Side-chain swaps in a minibinder for a DUF2388 protein

The target is a DUF2388 domain-containing protein from Gammaproteobacteria.

Target sequence: MRRFALAAALLMFSAATYAYEWPLGIPSDAKSQYFILEIGGKWPGRTVITKRTGADGTNYSKRFYDCLNGSMKYLGNGATLYDMARSKPDQDMAPVAPRSVADYVGREACKR

Starting binder: SIEELKKEIEELEKEIKKKKVEKEKEVDKKIEKSGNAGGAEGLIMKYDRELGKMYLKLKKKKEELKKLQ

The predicted pose of the binder on its target:
């Protein structure tokens, strides 16, 4: 006689913890909707994946931030997550302009 | 000189304002003309890189001026 009741309860929680899209308000770009899909890496080297939607369609970007000196580079960009992952990353870090999209995105990534 | 540095700061602030206006105009045009997904993103990235360099330059000049005063 076998009892497997515990296995069923565990399955109900596994789907609730994946992939979050949370909106990011960007005052300097009110015409587009930005969403953070993932924050990764380990402080002070953070990565962040964003989705941007607007009148020109949807784009996905992956950025890398140095939270100590306020610089970043793009790791990818594309119309799909697949295209983003296959695009050529920037070789060099660059300063982040205050109040730019990159600035607001970086503030969220570097909070941690 | 202090006066030369003040002039450089003023001119750089003017250039930054112009670049911001240019960015908004060119990005808006790109969005209106583009029917493809995320067509303006590359242009936004280009302008933000340029502005980032200009703001860093401005910060350094203001710090230098503070040391002279």
């Amino acid at each position: 006689m076998r009892r497997f009741a515990l296995a069923a309860a565990l399955l109900m929680f596994s789907a609730a913890t994946y992939a979050y899209e949370w909106p990011l308000g960007i005052p300097s770009d009110a015409k587009s909707q930005y969403f953070i899909l993932e924050i990764g890496g380990k402080w002070p080297g953070r990565t962040v994946i964003t989705k941007r939607t607007g009148a020109d369609g949807t784009n996905y970007s992956k950025r890398f931030y140095d939270c100590l000196n306020g610089s970043m580079k793009y790791l990818g960009n594309g119309a799909t997550l697949y295209d983003m992952a296959r695009s050529k990353p920037d070789q060099d870090m660059a300063p982040v302009a205050p109040r730019s999209v990159a600035d607001y995105v970086g503030r969220e990534a570097c909070k941690r | 000189s202090i006066e030369e540095l003040k002039k450089e700061i003023e001119e750089l602030e003017k250039e930054i304002k112009k670049k911001k206006v240019e960015k908004e105009k060119e990005v808006d045009k790109k969005i209106e003309k583009s029917g493809n997904a995320g067509g303006a993103e590359g242009l936004i990235m280009k302008y933000d890189r340029e502005l980032g360099k200009m703001y860093l330059k401005l910060k350094k000049k203001k710090e230098e001026l503070k040391k002279l005063q």

Every structure and binding outcome here is a prediction from a modeled interface, not a measurement.

1. What does G39H/R49M do, given that binder G39 hydrogen-bonds through its backbone to target D56, while binder R49 lies against target Y74 and forms a salt bridge with D90? Prediction: The pair is expected to reduce affinity. The variant has no reliable placement on the target. Losing the salt bridge may contribute, but either swap could be responsible.

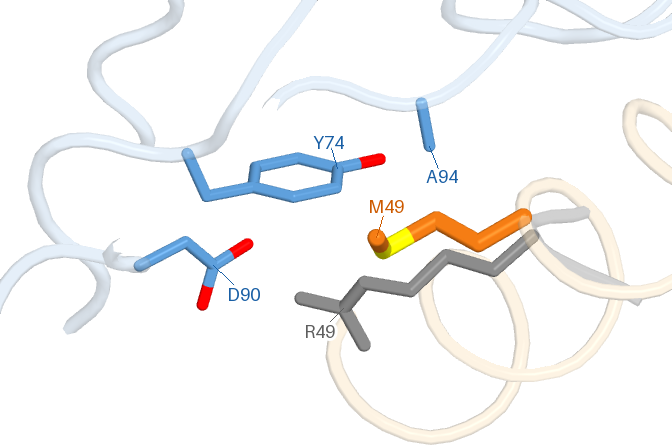
R49M near target Y74, D90 and A94, with the old side chain gray, the new one orange and target residues blue. These views use one predicted model apiece and draw its polar contacts as dashes; a bond that most other predictions lack is treated as absent in the text.

2. Binder E41 forms salt bridges with target R52 and R63, hydrogen-bonds to S61 and rests against N59. How does E41Y fare? Prediction: It scores below the starting design, which remains the incumbent, or best so far. Its pose is uncertain; a rigid aromatic ring may fit poorly among these polar residues.

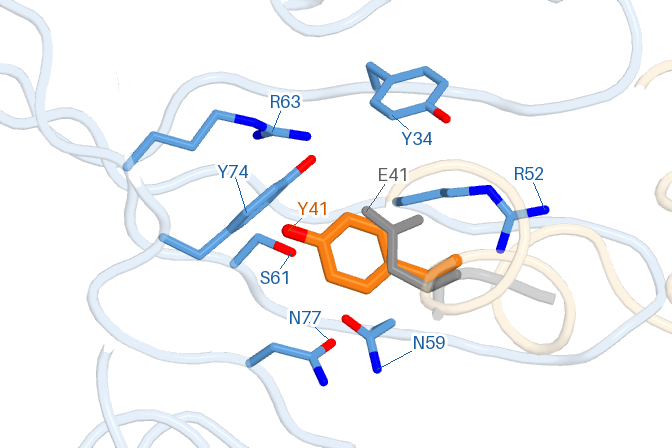
E41Y laid onto the earlier pose, near target R52, N59, S61 and R63.

3. What about I44L, where the binder's isoleucine only grazes target D29 and R52? Prediction: Modeled binding is essentially unchanged, and I44 stays. The leucine settles against R52 and binder E41 gains contact with target N77, but binder R49 leaves target Y74. These small shifts may cancel.

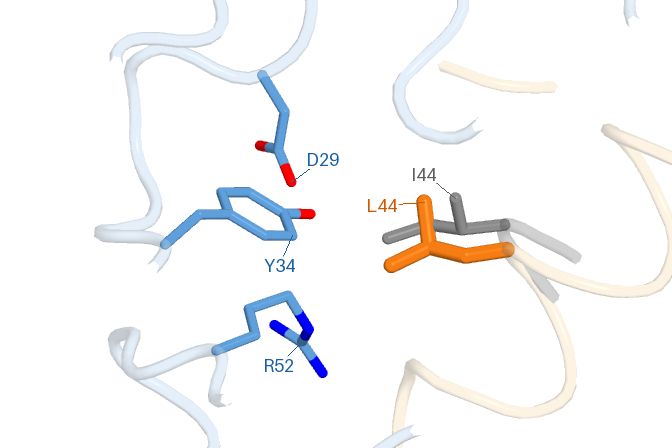
I44L beside target D29, Y34 and R52.

4. What happens when R49D reverses the charge of the binder residue that meets target Y74 and D90? Prediction: Computed binding is reduced. No dependable pose emerges, but aspartate would presumably face repulsion from D90 where arginine finds attraction.

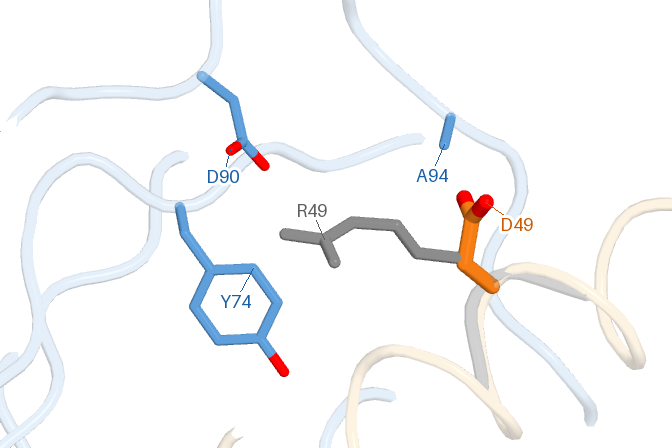
R49D laid onto the earlier pose, near target Y74 and D90.

5. How does A37E/E41W compare, changing both a binder alanine that brushes target D56, G57, T58 and A79 and the glutamate paired with target R52 and R63? Prediction: It is inferior by the score. Its contacts are unresolved. Both swaps add bulk, and E37 could bring negative charge close to D56, so crowding or repulsion is plausible.

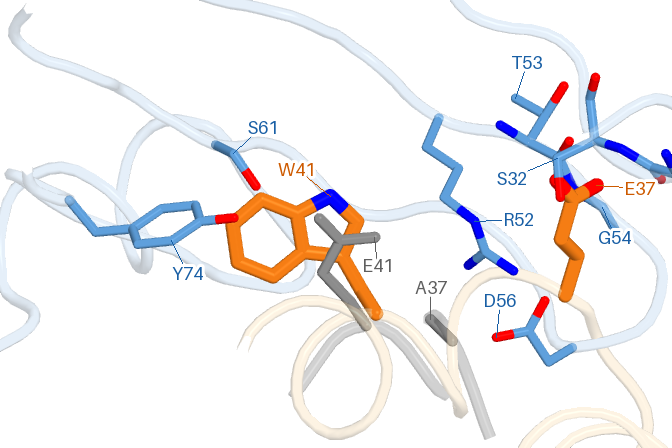
A37E/E41W laid onto the earlier pose, near target R52, D56, S61 and Y74.

6. Does R49K, which keeps the binder's positive charge beside target Y74 and D90, make a difference? Prediction: It is expected to enhance affinity and becomes the incumbent. Lysine preserves both contacts, and binder K53 now reaches target P95. The shorter side chain may let the helix sit a little differently.

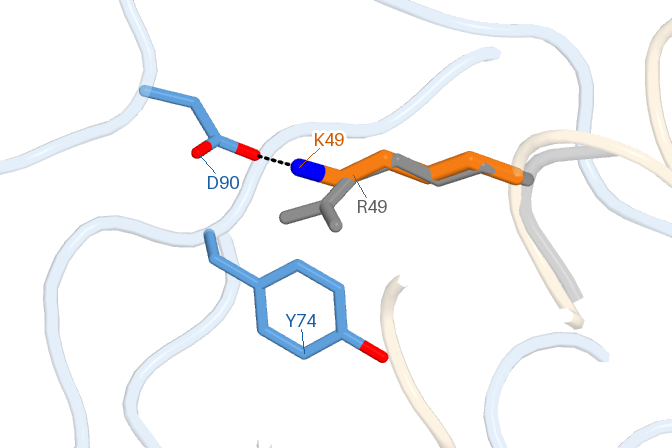
R49K with target Y74 and D90.

7. Binder G38 shares a backbone hydrogen bond with target D56. What follows from G38L? Prediction: The variant scores far above the incumbent and replaces it. L38 rests on target N77, and the backbone of binder A37 now bonds to target R52 and D56. Binder D28 trades its salt bridge with target K31 for simple packing, and binder E41 loses its bond to target S61. The new packing and backbone bonds probably outweigh these losses.

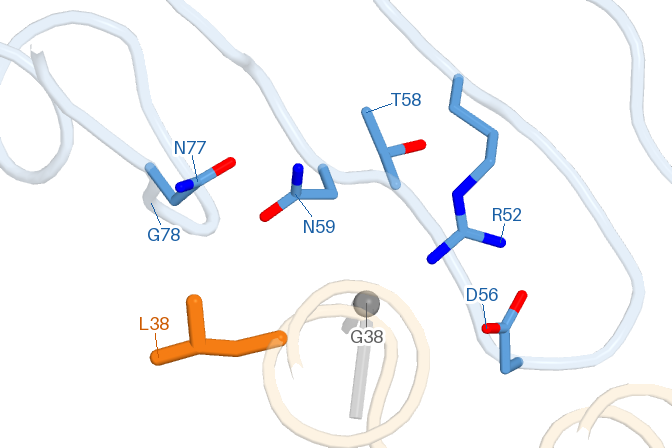
G38L among target R52, D56, N59, N77 and G78.

8. What comes of D48A, when the binder's aspartate has only glancing contact with target P95, A97 and S100? Prediction: Modeled binding is sharply reduced. The variant cannot be placed with confidence, and the aspartate's faint contacts do not explain so large a loss.

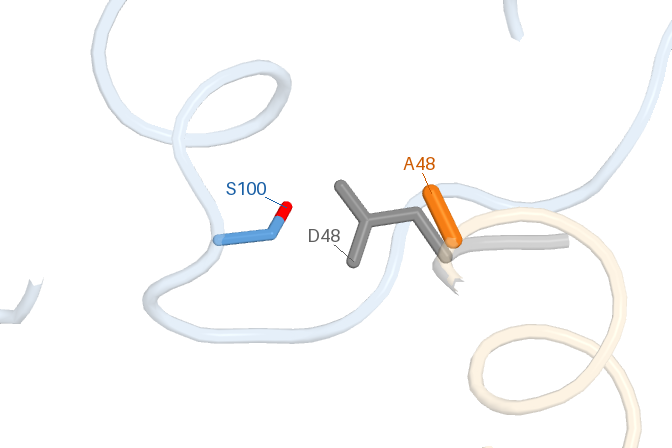
D48A laid onto the earlier pose, beside target S100.

9. Binder E41 now meets target R52, R63 and N59 and hydrogen-bonds to Y74. How does E41I perform? Prediction: It falls far below the incumbent by the score. No clear pose is found. Isoleucine gives up the polar bonds, and its branching near the backbone may prevent packing that could compensate.

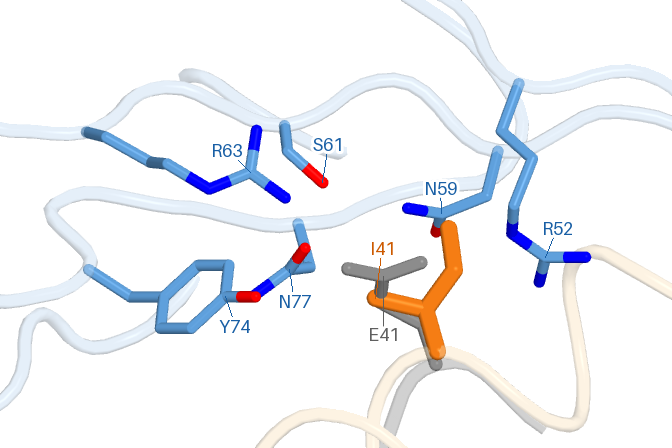
E41I laid onto the earlier pose, near target R52, N59, R63 and Y74.

10. Binder A37 bonds through its backbone to target R52 and D56 and nestles along D56 to N59, while binder L38 covers target N77. What does A37P/L38D do? Prediction: It is expected to reduce affinity greatly. Both new residues merely skim the target, although binder D28, A40 and E41 regain polar contacts. Proline lacks a backbone NH to donate and aspartate lacks leucine's nonpolar surface; either could matter.

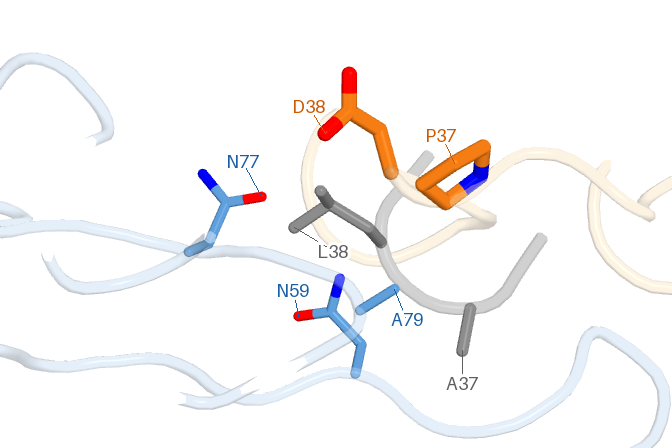
A37P/L38D near target N59, N77 and A79, with the old binder laid onto the new pose.

11. What of G35S/K46M, which alters a binder loop glycine lightly touching target D56 and a helix lysine with no lasting target contact? Prediction: The variant is superior by the score, and both swaps carry forward. Neither residue gains contacts, but binder N36 adds a backbone hydrogen bond with D56. Serine may steady the loop, though its effect cannot be separated from methionine's.

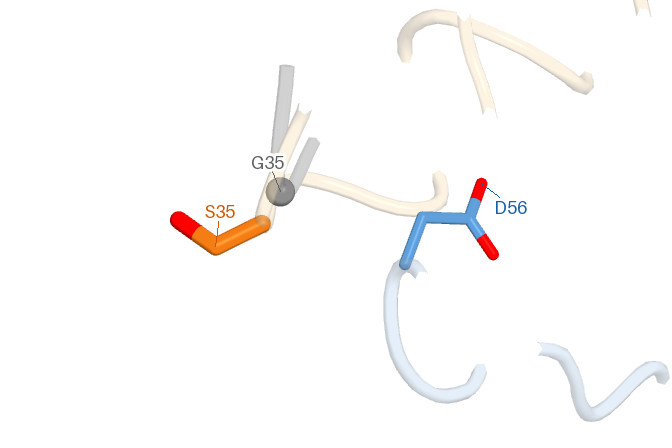
G35S beside target D56.

12. Binder M45 leans on target Y74, and binder D48 skirts target A97, S100 and V101. Where does M45V/D48K land? Prediction: It scores far below the incumbent. Its placement is unreliable. Valine may be too short to reach Y74, or the loss of D48 may hurt, as it does in D48A.

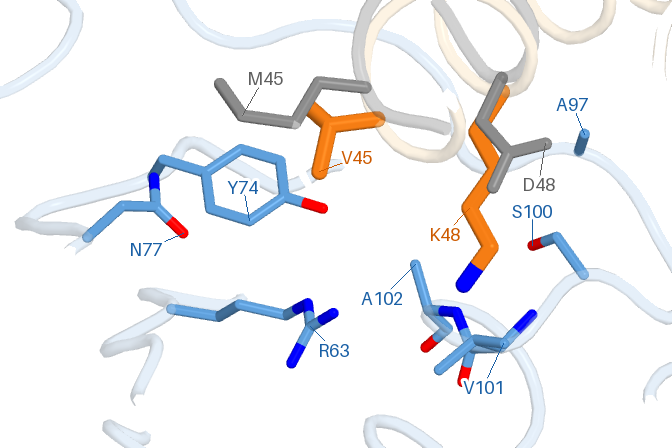
M45V/D48K laid onto the earlier pose, near target Y74, A97, S100 and V101.

13. Binder E41 pairs with target R52 and R63 and also contacts N59, S61 and Y74, while binder K49 pairs with target D90. What is the effect of E41M/K49R? Prediction: Computed binding is improved, making this the incumbent. M41 keeps only the packing against N59, and R49 maintains the salt bridge. Binder I44 gains target D29 and V101, binder D28 again pairs with target K31, and binder I31 loses target A55. Flexible, unbranched methionine may permit a fit that rings and isoleucine do not, though it is not tested alone.

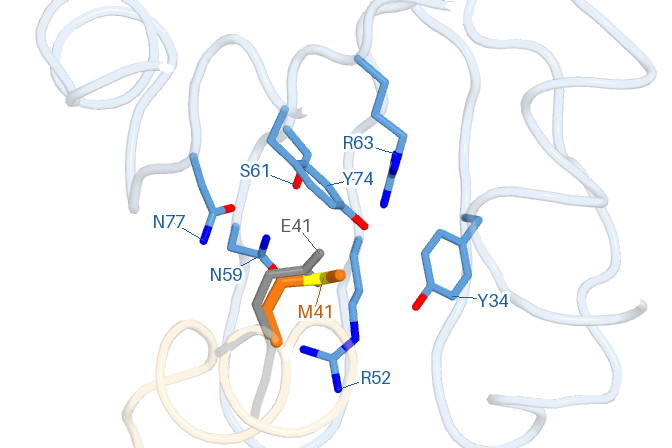
E41M among target R52, N59, S61, R63 and Y74.

14. How does Y55I fare, replacing the binder ring that lies against target A97 and P98? Prediction: It is expected to reduce affinity substantially. No trustworthy pose results. Aromatic rings often stack well on proline, and isoleucine probably cannot supply that broad face.

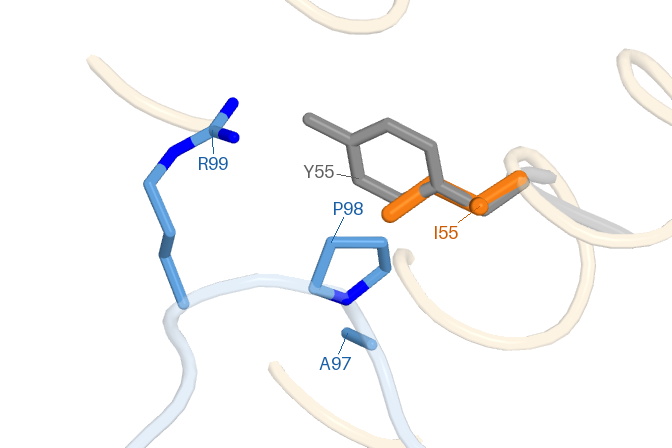
Y55I laid onto the earlier pose, near target A97, P98 and R99.

15. Binder A37 still contacts target R52 and D56 to N59, and binder D48 now rests on target S100. What happens with A37T/D48P? Prediction: The variant is far inferior by the score. Its contacts cannot be assigned. Threonine may crowd the target's turn, and proline is likely to disrupt the binder's second helix.

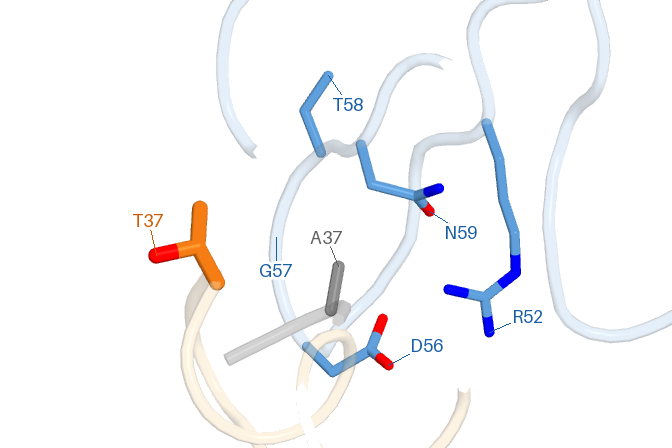
A37T laid onto the earlier pose, near target R52 and D56 to N59.

16. And A37N/M45F, which changes that same alanine along with the binder methionine lying on target Y74? Prediction: Modeled binding is greatly reduced. The pose is doubtful. Asparagine may be too large for alanine's niche, or phenylalanine too rigid beside Y74.

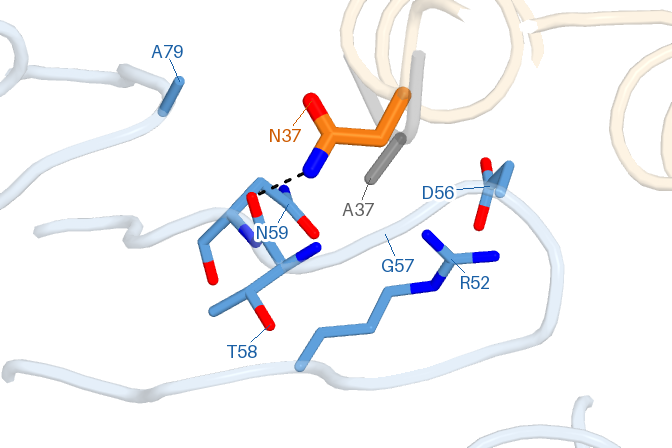
A37N with target R52, D56 to N59 and A79.

17. Binder A40 sits at the fringe of target R52 and D56, and binder R49 pairs with target D90. What does A40L/R49E bring? Prediction: It scores far below the incumbent. The binder adopts a different pose, in which neither new residue holds a target contact. Repulsion from D90 would agree with R49D, although leucine's bulk may also contribute.

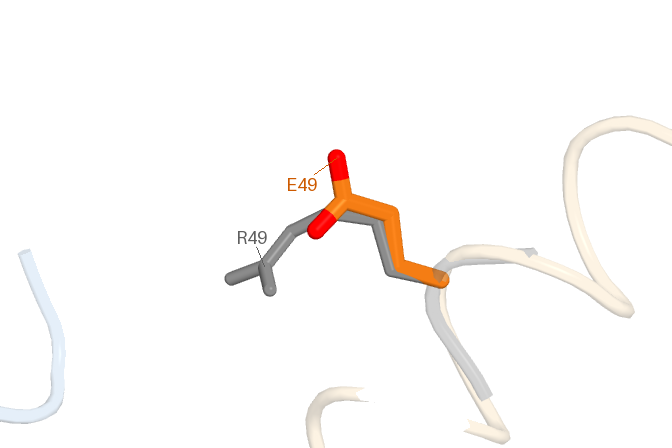
R49E with the old binder laid onto the new pose and no target residue close enough to draw.

18. Does E15R matter, at a position on the binder's first helix that has no persistent target contact? Prediction: Computed binding is about the same, and the incumbent stands. Arginine also finds no partner, presumably because it lies away from the interface.

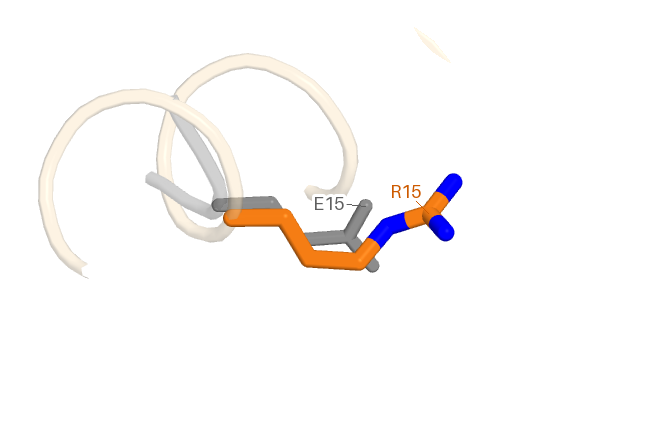
E15R, with no target residue close enough to draw.

The best design overall is variant 13, which scores far above the start and has a confidently predicted interface. It carries G35S/G38L/E41M/K46M, with position 49 back at arginine.

Final binder: SIEELKKEIEELEKEIKKKKVEKEKEVDKKIEKSSNALGAMGLIMMYDRELGKMYLKLKKKKEELKKLQ

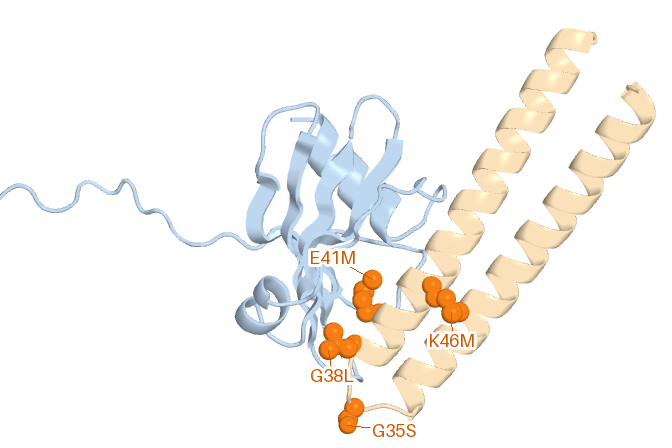
The final complex, with the target pale blue, the binder pale orange and side chains that differ from the start as orange spheres.

What does this target want from a binder? The predictions favor a close backbone fit to target R52 and D56, supplied by binder N36 and A37, with leucine at 38 covering target N59, N77 and G78. That leucine is the only single swap to give a large predicted gain. Small alanine looks safest at 37, although its replacements all come with a second swap. Serine at 35 and methionine at 46 are supported only as a pair.

Further along the binder's second helix, the predictions favor unbranched methionine or glutamate at 41, and lysine or arginine at 49 facing target D90. They also support keeping M45 on target Y74, D48 by target S100 and aromatic Y55 on target A97 and P98. Binder D28, I31, I44 and L56 add further contacts. The changes they disfavor are aromatic rings or isoleucine at 41, negative charge at 49, loss of the ring at 55 and replacement of D48, however slight its contacts appear.